Fitting an antibody to a PTS sugar transporter

A surface rich in glycine and alanine offers an antibody few side chains to grip. The site on this target, a PTS sugar transporter sequence from Nocardiopsaceae, posed that problem: methyl groups and polar backbone lay side by side, among a few leucines, acidic residues and a tyrosine.

The target sequence was: MADKAAAIVAGLGGAGNIEDIEACITRLRTEVYDPGLVDEKALRAAGAHGVLVSGAVVQVVVGPEADTLTDDIHDLLD

The starting antibody Fv was: VH: QVQLVQSGAEVKKPGASVKVSCKASGYTFTGWLIHWVRQAPGQGLEWMGYILPYDGRTKYNEKFRGKATMTSDTSASTAYMELSSLRSDDTAVYYCARDNHGSPAFGYWGQGTTVTVSS VL: DIVMTQSPSTLSASVGDRVTITCKASQDISYRLAWYQQKPGKAPKLLISDADSLESGVPSRFSGSGSGTEFTLTISSLQPDDFATYFCQQAKSLPVTFGQGTKLEIK

Modelled complex:
Amino acid sequence: MADKAAAIVAGLGGAGNIEDIEACITRLRTEVYDPGLVDEKALRAAGAHGVLVSGAVVQVVVGPEADTLTDDIHDLLD
Amino acid sequence: QVQLVQSGAEVKKPGASVKVSCKASGYTFTGWLIHWVRQAPGQGLEWMGYILPYDGRTKYNEKFRGKATMTSDTSASTAYMELSSLRSDDTAVYYCARDNHGSPAFGYWGQGTTVTVSS
Amino acid sequence: DIVMTQSPSTLSASVGDRVTITCKASQDISYRLAWYQQKPGKAPKLLISDADSLESGVPSRFSGSGSGTEFTLTISSLQPDDFATYFCQQAKSLPVTFGQGTKLEIK
Repeated sequence: MADKAAAIVAGLGGAGNIEDIEACITRLRTEVYDPGLVDEKALRAAGAHGVLVSGAVVQVVVGPEADTLTDDIHDLLD
Repeated sequence: QVQLVQSGAEVKKPGASVKVSCKASGYTFTGWLIHWVRQAPGQGLEWMGYILPYDGRTKYNEKFRGKATMTSDTSASTAYMELSSLRSDDTAVYYCARDNHGSPAFGYWGQGTTVTVSS
Repeated sequence: DIVMTQSPSTLSASVGDRVTITCKASQDISYRLAWYQQKPGKAPKLLISDADSLESGVPSRFSGSGSGTEFTLTISSLQPDDFATYFCQQAKSLPVTFGQGTKLEIK
């Protein structure tokens, strides 16, 4: 849903913080500019089942809708 | 086309407040940080803070904590910055700006709002 | 706060000259530096992001280089439209900070 994609973008620190994002099975694998802008609590509130942060790589576990969410998120990025 | 259009110039007396608006178009307003940057006459640029319109999350430069209040109205695609307890050294041009995808550089700027504080 | 120091503060040059403006950061900012052009009465215009990435629509005579603490903006052949004030900006950490500016004037 478009609201879920927007909420995930916000939890990742806004569209400008997203360098790259792709679906990997049930996860959104993202690279962010500043991991300090990532709000794990906001991501869980957006429906993430888990959030894994390793440096600039943030993986958001969303379940089987990962491909659809990735497409929706790309529409929110310029 | 991404566009940020700010409210017009203001002349205020010391002690007053002012609210500057920044109306956005051409992109999904709620998903991008709106930054505020000021420039005193003949001076450089000072970052004041940002707002994420999706949830109203803000971050302030400590220099402006208590001076500036940043808000937004998602139904109007408009960000606001209110300056309180104005003093003469608050005289400046105030810009809103949006960051770029994948970079916290500011590719899009409002035209600026001149706030003049004089007695 | 990360302090950004530009040099020179004012630069006089002629059309056709090659000019270089330097920006120093008070600590390592990796490649997280942007350059802006500002003309009187106008908002800043982003020229370069990530130290050396030229923004769309910016003439190729502009280039950026550097990493860590020292960065340069180069204009290879100065044009009349290039007389303006130039600012660098770091985005490694909050607060975002700008250099004090370099005014490029016609000789």

All structures and outcomes here were computed rather than measured, with the effect of each change inferred from the predicted interface. Each mutant was compared with the reference, the best design up to that point, and its changes were kept only where stated. Numbering runs sequentially along each chain. Antibody residues are marked heavy or light, and all others belong to the target.

With heavy H101→V, the complex was predicted to be far less stable. The histidine had rested against target I18 and L77 and hydrogen-bonded to the I18 backbone. A short, nonpolar valine side chain cannot make that bond, which may have mattered, although the mutant could not be placed reliably on the target.

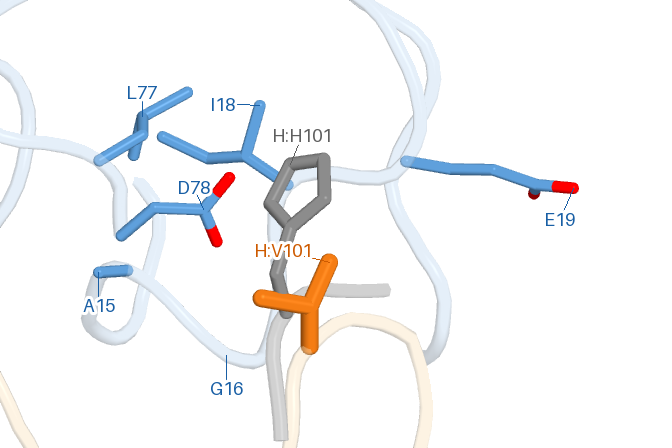
Heavy H101→V near target I18, L77 and D78, with the old side chain gray, the new one orange and target residues blue. In every panel, a dashed line is a polar contact in that particular model; a bond that most other predictions lack is treated as absent in the text.

Heavy G31→F/Y54→L/S103→L seemed to leave predicted affinity much lower. Heavy G31 and S103 had made backbone hydrogen bonds with target A15 and G16, respectively, while heavy Y54 covered A6, A7 and A10. No dependable binding geometry emerged, and the loss could not be assigned to any one change.

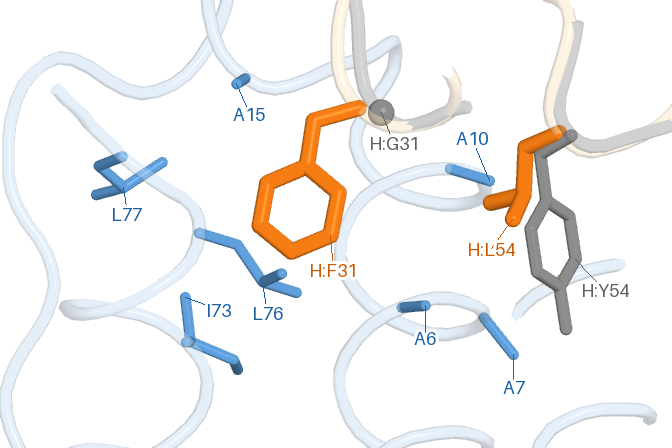
Heavy G31→F/Y54→L overlaid on the reference pose, near target A6, A7, A10 and A15.

When heavy L52→T/S103→Q and light A91→S were introduced, the modelled antibody became a far looser partner. Heavy L52 had contacted target A10, heavy S103 had bonded to the G16 backbone, and light A91 had grazed Y33. Losing leucine's hydrophobic surface may have contributed, but the new arrangement was too uncertain to tell.

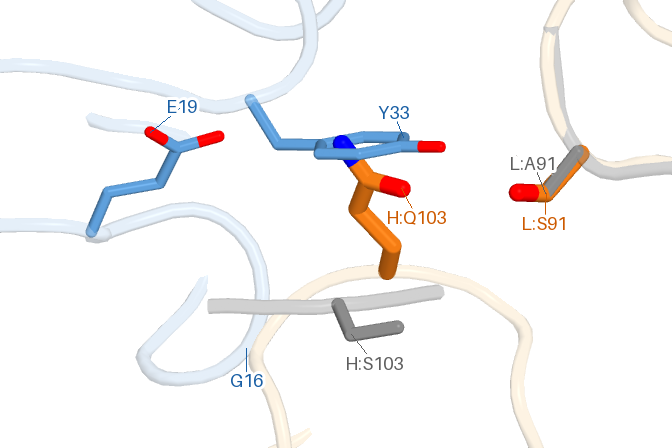
Heavy S103→Q and light A91→S near target G16, E19 and Y33.

Light Y31→K was roughly neutral for predicted binding. The tyrosine had only brushed target E19, and the lysine found no consistent partner. Placing a positive charge near an acid was not enough to form a salt bridge.

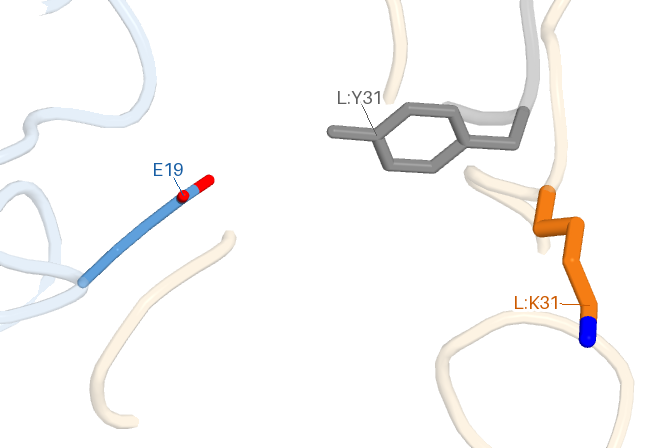
Light Y31→K with target E19.

Given heavy D99→L, the computed complex was about as stable as before. Leucine settled against target G16, which aspartate had scarcely reached. Heavy H101 and G102 lost their hydrogen bonds to the G16 and I18 stretch of backbone, but gained a D78 contact and a Y33 hydrogen bond, respectively. The exchanges apparently balanced.

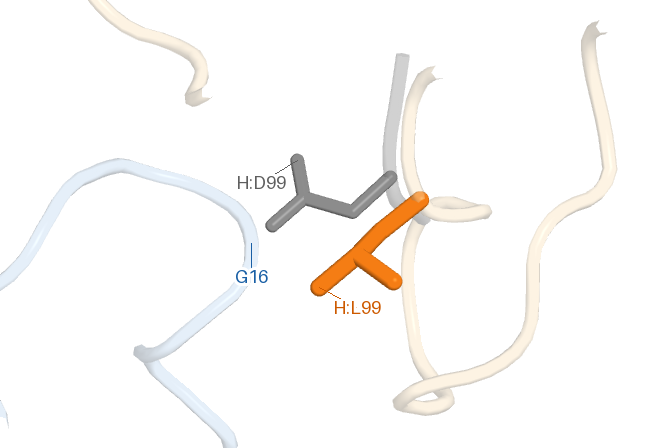
Heavy D99→L with target G16.

Light D50→E appeared to leave predicted affinity about where it was. Neither acid engaged the target consistently, so the extra methylene group presumably had little to act on.

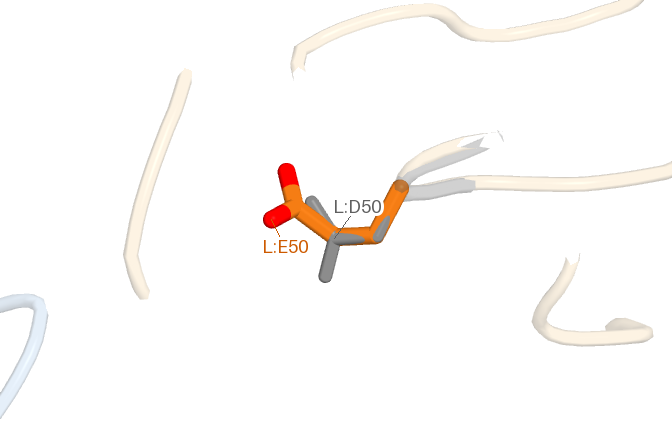
Light D50→E, with the reference overlaid on the new pose and no target residue close enough to draw.

Once it carried heavy R98→W, the antibody was expected to hold the target far more loosely. Arginine had formed a salt bridge with target D78, which a neutral indole cannot do. Without a trustworthy model of the mutant complex, the loss of charge could not be separated from the added bulk.

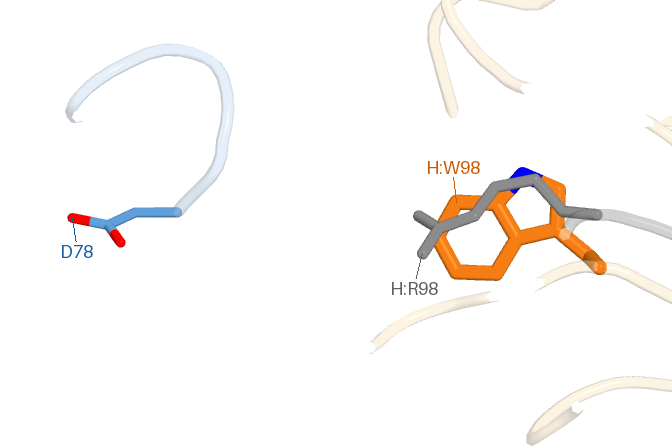
Heavy R98→W with target D78.

Heavy G102→Y was strongly unfavorable for modelled binding. The glycine, in the third heavy-chain binding loop, had paired its backbone with those of target G16 and I18. Such a close approach probably left no room for an aromatic ring, though the mutant's position remained unresolved.

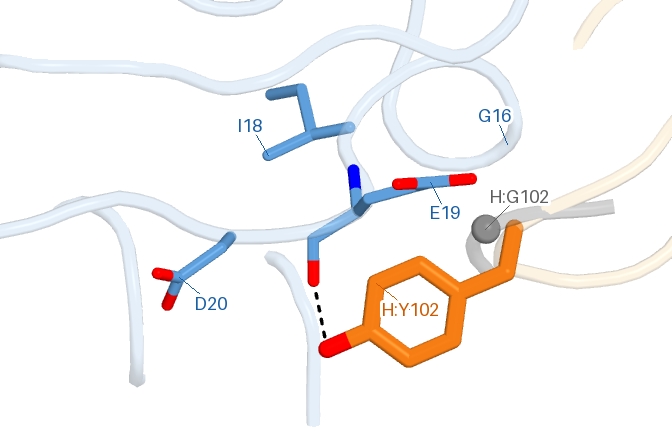
Heavy G102→Y near target G16, I18, E19 and D20.

With light R32→I, the predicted complex was much less stable. The arginine had made only glancing contact with target Y33, and the mutant had no well-defined placement. That slight contact did not explain so large a loss.

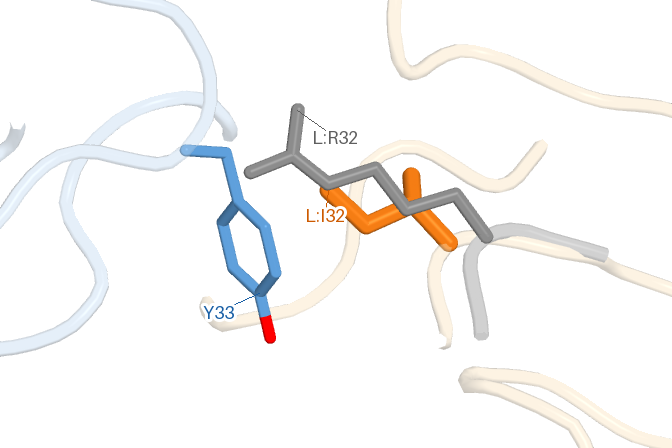
Light R32→I with target Y33.

Heavy G102→E seemed to leave computed affinity far lower. Glycine's backbone pairing with target G16 and I18 again gave way to an uncertain complex. Since an acid and an aromatic residue fared alike, the position probably depended on glycine's small size or conformational freedom.

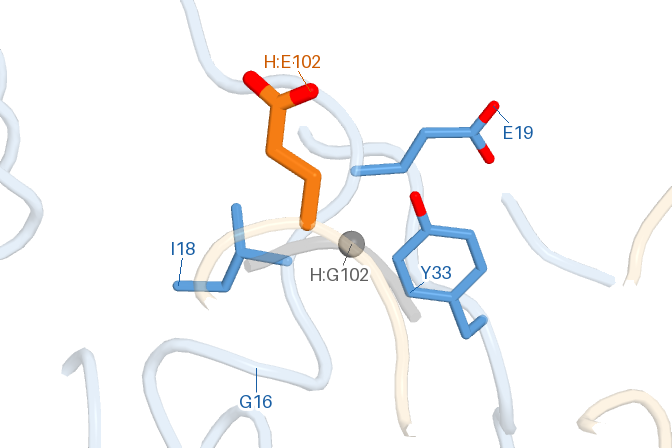
Heavy G102→E near target G16, I18, E19 and Y33.

When heavy D99→R was built in, the target had a looser predicted partner. Where aspartate had skimmed target G16, arginine hydrogen-bonded to N17, and the nearby loop backbone gained bonds to Y33. However, heavy W32 lost contact with L77 and D78, and heavy R98 lost its salt bridge. A long cation beside another arginine may have displaced the loop.

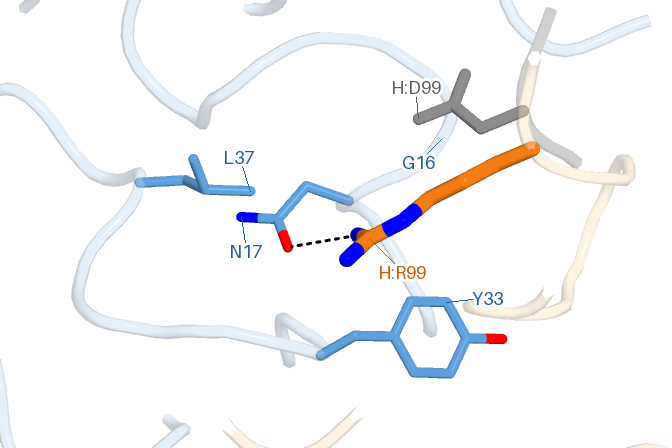
Heavy D99→R near target G16, N17, Y33 and L37.

Heavy G31→V was strongly favorable for predicted binding. Valine kept glycine's backbone hydrogen bond with target A15 and added packing against A6, V9 and L76. Its compact, branched side chain appeared to cover a hydrophobic patch on the target's helices that glycine had left unused. This mutant became the reference.

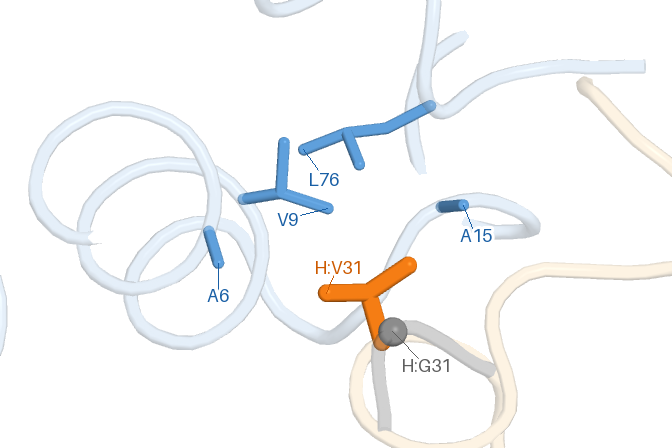
Heavy G31→V near target A6, V9, A15 and L76.

Given heavy V31→I, the modelled complex was less stable. Isoleucine retained valine's contacts and also pressed against target A15, but heavy T28 lost its contact with L76, as did heavy W32 with L77. The extra carbon may have held these neighbors away from the surface.

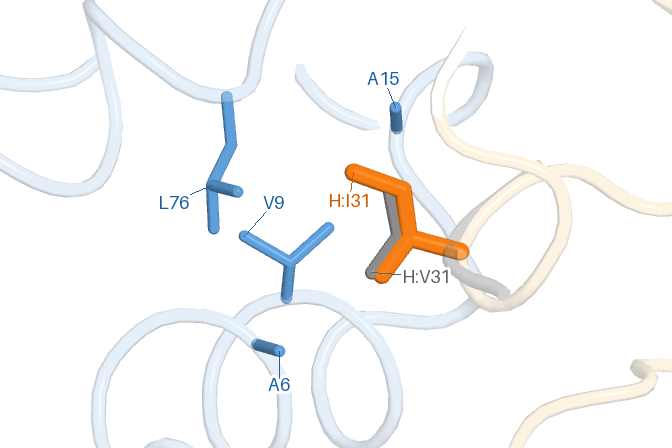
Heavy V31→I near target A6, V9, A15 and L76.

Heavy V31→Y/L52→D with light R32→G appeared to leave predicted affinity far lower. The changes put a large ring at the valine's patch, introduced a charge beside target A10, and removed an arginine that now lay against Y33 and hydrogen-bonded to it. Any of these could have hurt, and no reliable structure distinguished them.

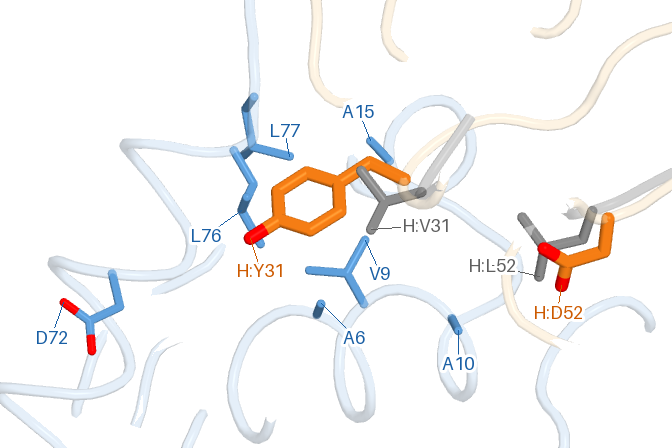
Heavy V31→Y/L52→D overlaid on the reference pose, near target A6, V9, A10 and L76.

Once it carried heavy D99→N, the antibody was predicted to be a tighter partner. Asparagine, like aspartate, only grazed target G16. Heavy G102 traded a backbone hydrogen bond with G16 for one with Y33, and light R32 lost its bond to the Y33 backbone. These contacts did not clearly explain the gain, but removing the charge while preserving size and polarity may have suited the loop better than leucine or arginine had. The change was kept.

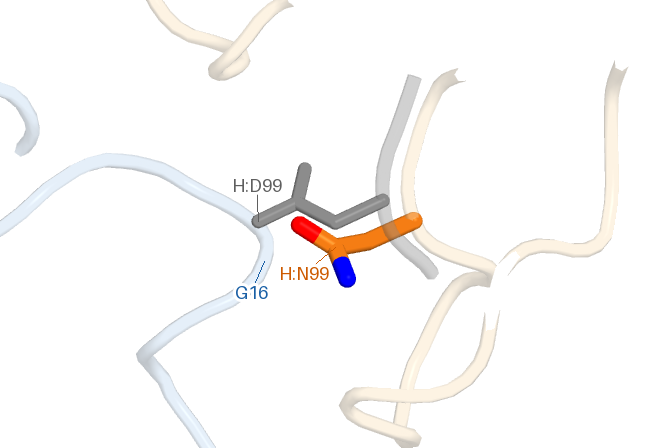
Heavy D99→N with target G16.

Heavy L33→W/H101→R/S103→H was favorable for computed binding. Leucine had hardly reached target G13 and L37, whereas tryptophan hydrogen-bonded to the G13 backbone and lay across G16, N17 and L37. Heavy H103 replaced a serine that by then made little contact, bonding to the G16 backbone and to E19 while resting against E19 and Y33. Both rings combine a flat face with a hydrogen-bond donor, a plausible match for exposed loops.

Heavy R101, by contrast, gave up histidine's packing against target L77 and D78 and only skimmed A15 and G16. The heavy R98 salt bridge also disappeared, while the backbones of light A91 and K92 gained bonds to Y33. No single change could be credited, and all three passed into the reference.

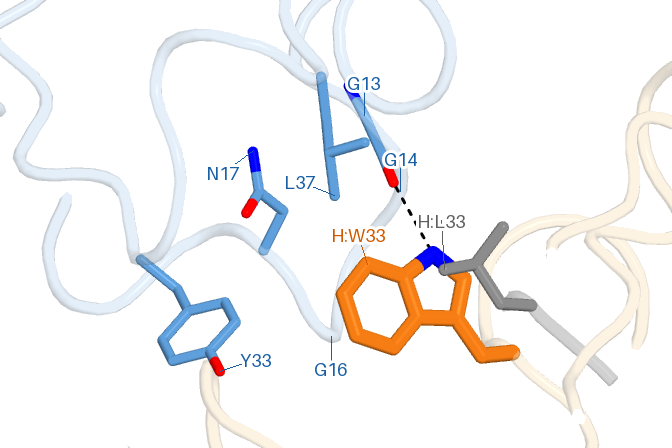
Heavy L33→W near target G13, G16, N17 and L37.

With heavy G102→S and light S30→G/Y31→K, the complex was expected to be less stable. The light-chain positions made no lasting target contact before or after, and serine lacked glycine's faint contacts along target A15 to E19. Heavy H103 lost its hold on E19, and light K92 its backbone bond to Y33.

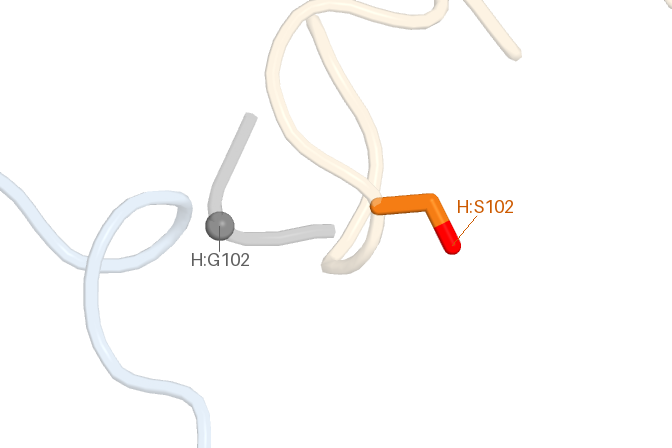
Heavy G102→S, with the reference overlaid on the new pose and no target residue close enough to draw.

Heavy G102→S alone seemed to leave predicted affinity lower as well. Serine now lay against target E19, but heavy H103 again lost its packing and hydrogen bond there, and contacts gained elsewhere did not compensate. Even this small side chain apparently disturbed its neighbor, without any light-chain change.

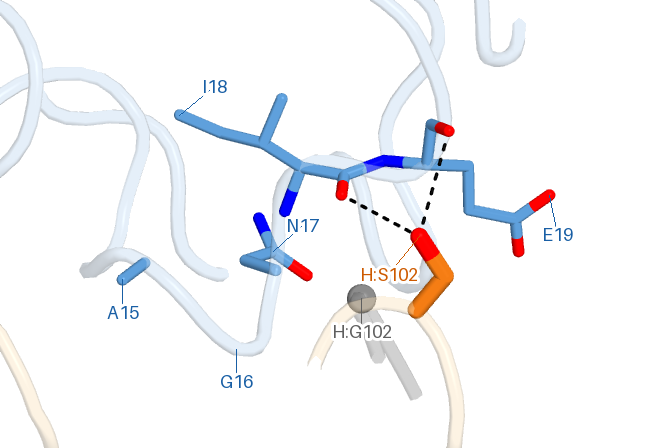
Heavy G102→S near target A15, G16, N17, I18 and E19.

The best design overall carried heavy G31→V/L33→W/D99→N/H101→R/S103→H. Its interface was modelled with confidence, and its predicted binding was far better than that of the starting antibody.

Its sequence was: VH: QVQLVQSGAEVKKPGASVKVSCKASGYTFTVWWIHWVRQAPGQGLEWMGYILPYDGRTKYNEKFRGKATMTSDTSASTAYMELSSLRSDDTAVYYCARNNRGHPAFGYWGQGTTVTVSS VL: DIVMTQSPSTLSASVGDRVTITCKASQDISYRLAWYQQKPGKAPKLLISDADSLESGVPSRFSGSGSGTEFTLTISSLQPDDFATYFCQQAKSLPVTFGQGTKLEIK

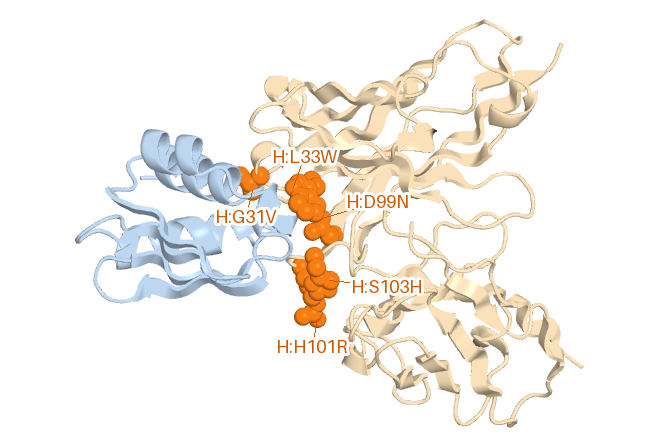
The whole final complex, with the target pale blue, the antibody pale orange and side chains that differ from the start as orange spheres.

The predictions favored a binder that brought closely fitted hydrophobic groups to the target's helices and hydrogen bonds to its exposed backbone. The clearest preference was for valine at heavy 31, against target A6, V9 and L76, where glycine seemed too small and isoleucine too large. Heavy T28, W32, L52 and Y54 extended that packing, and heavy R57 bonded to the A10 backbone.

Along the target's loops, the favored design had a small, neutral, polar residue at heavy 99, whose asparagine ultimately bonded to the G16 backbone. It also had hydrogen-bonding rings at heavy 33 and 103, supported only as a set with heavy R101. Light R32 formed a salt bridge with E19, while heavy P104 and the backbones of light A91 and K92 held Y33.

The predictions argued against replacing glycine at heavy 102, placing arginine at heavy 99, or making the hydrophobic replacements tried at heavy 98, heavy 101 and light 32. Changes at light 31 and 50 offered little. Above all, they favored side chains that added contact while leaving their neighbors room to reach the target.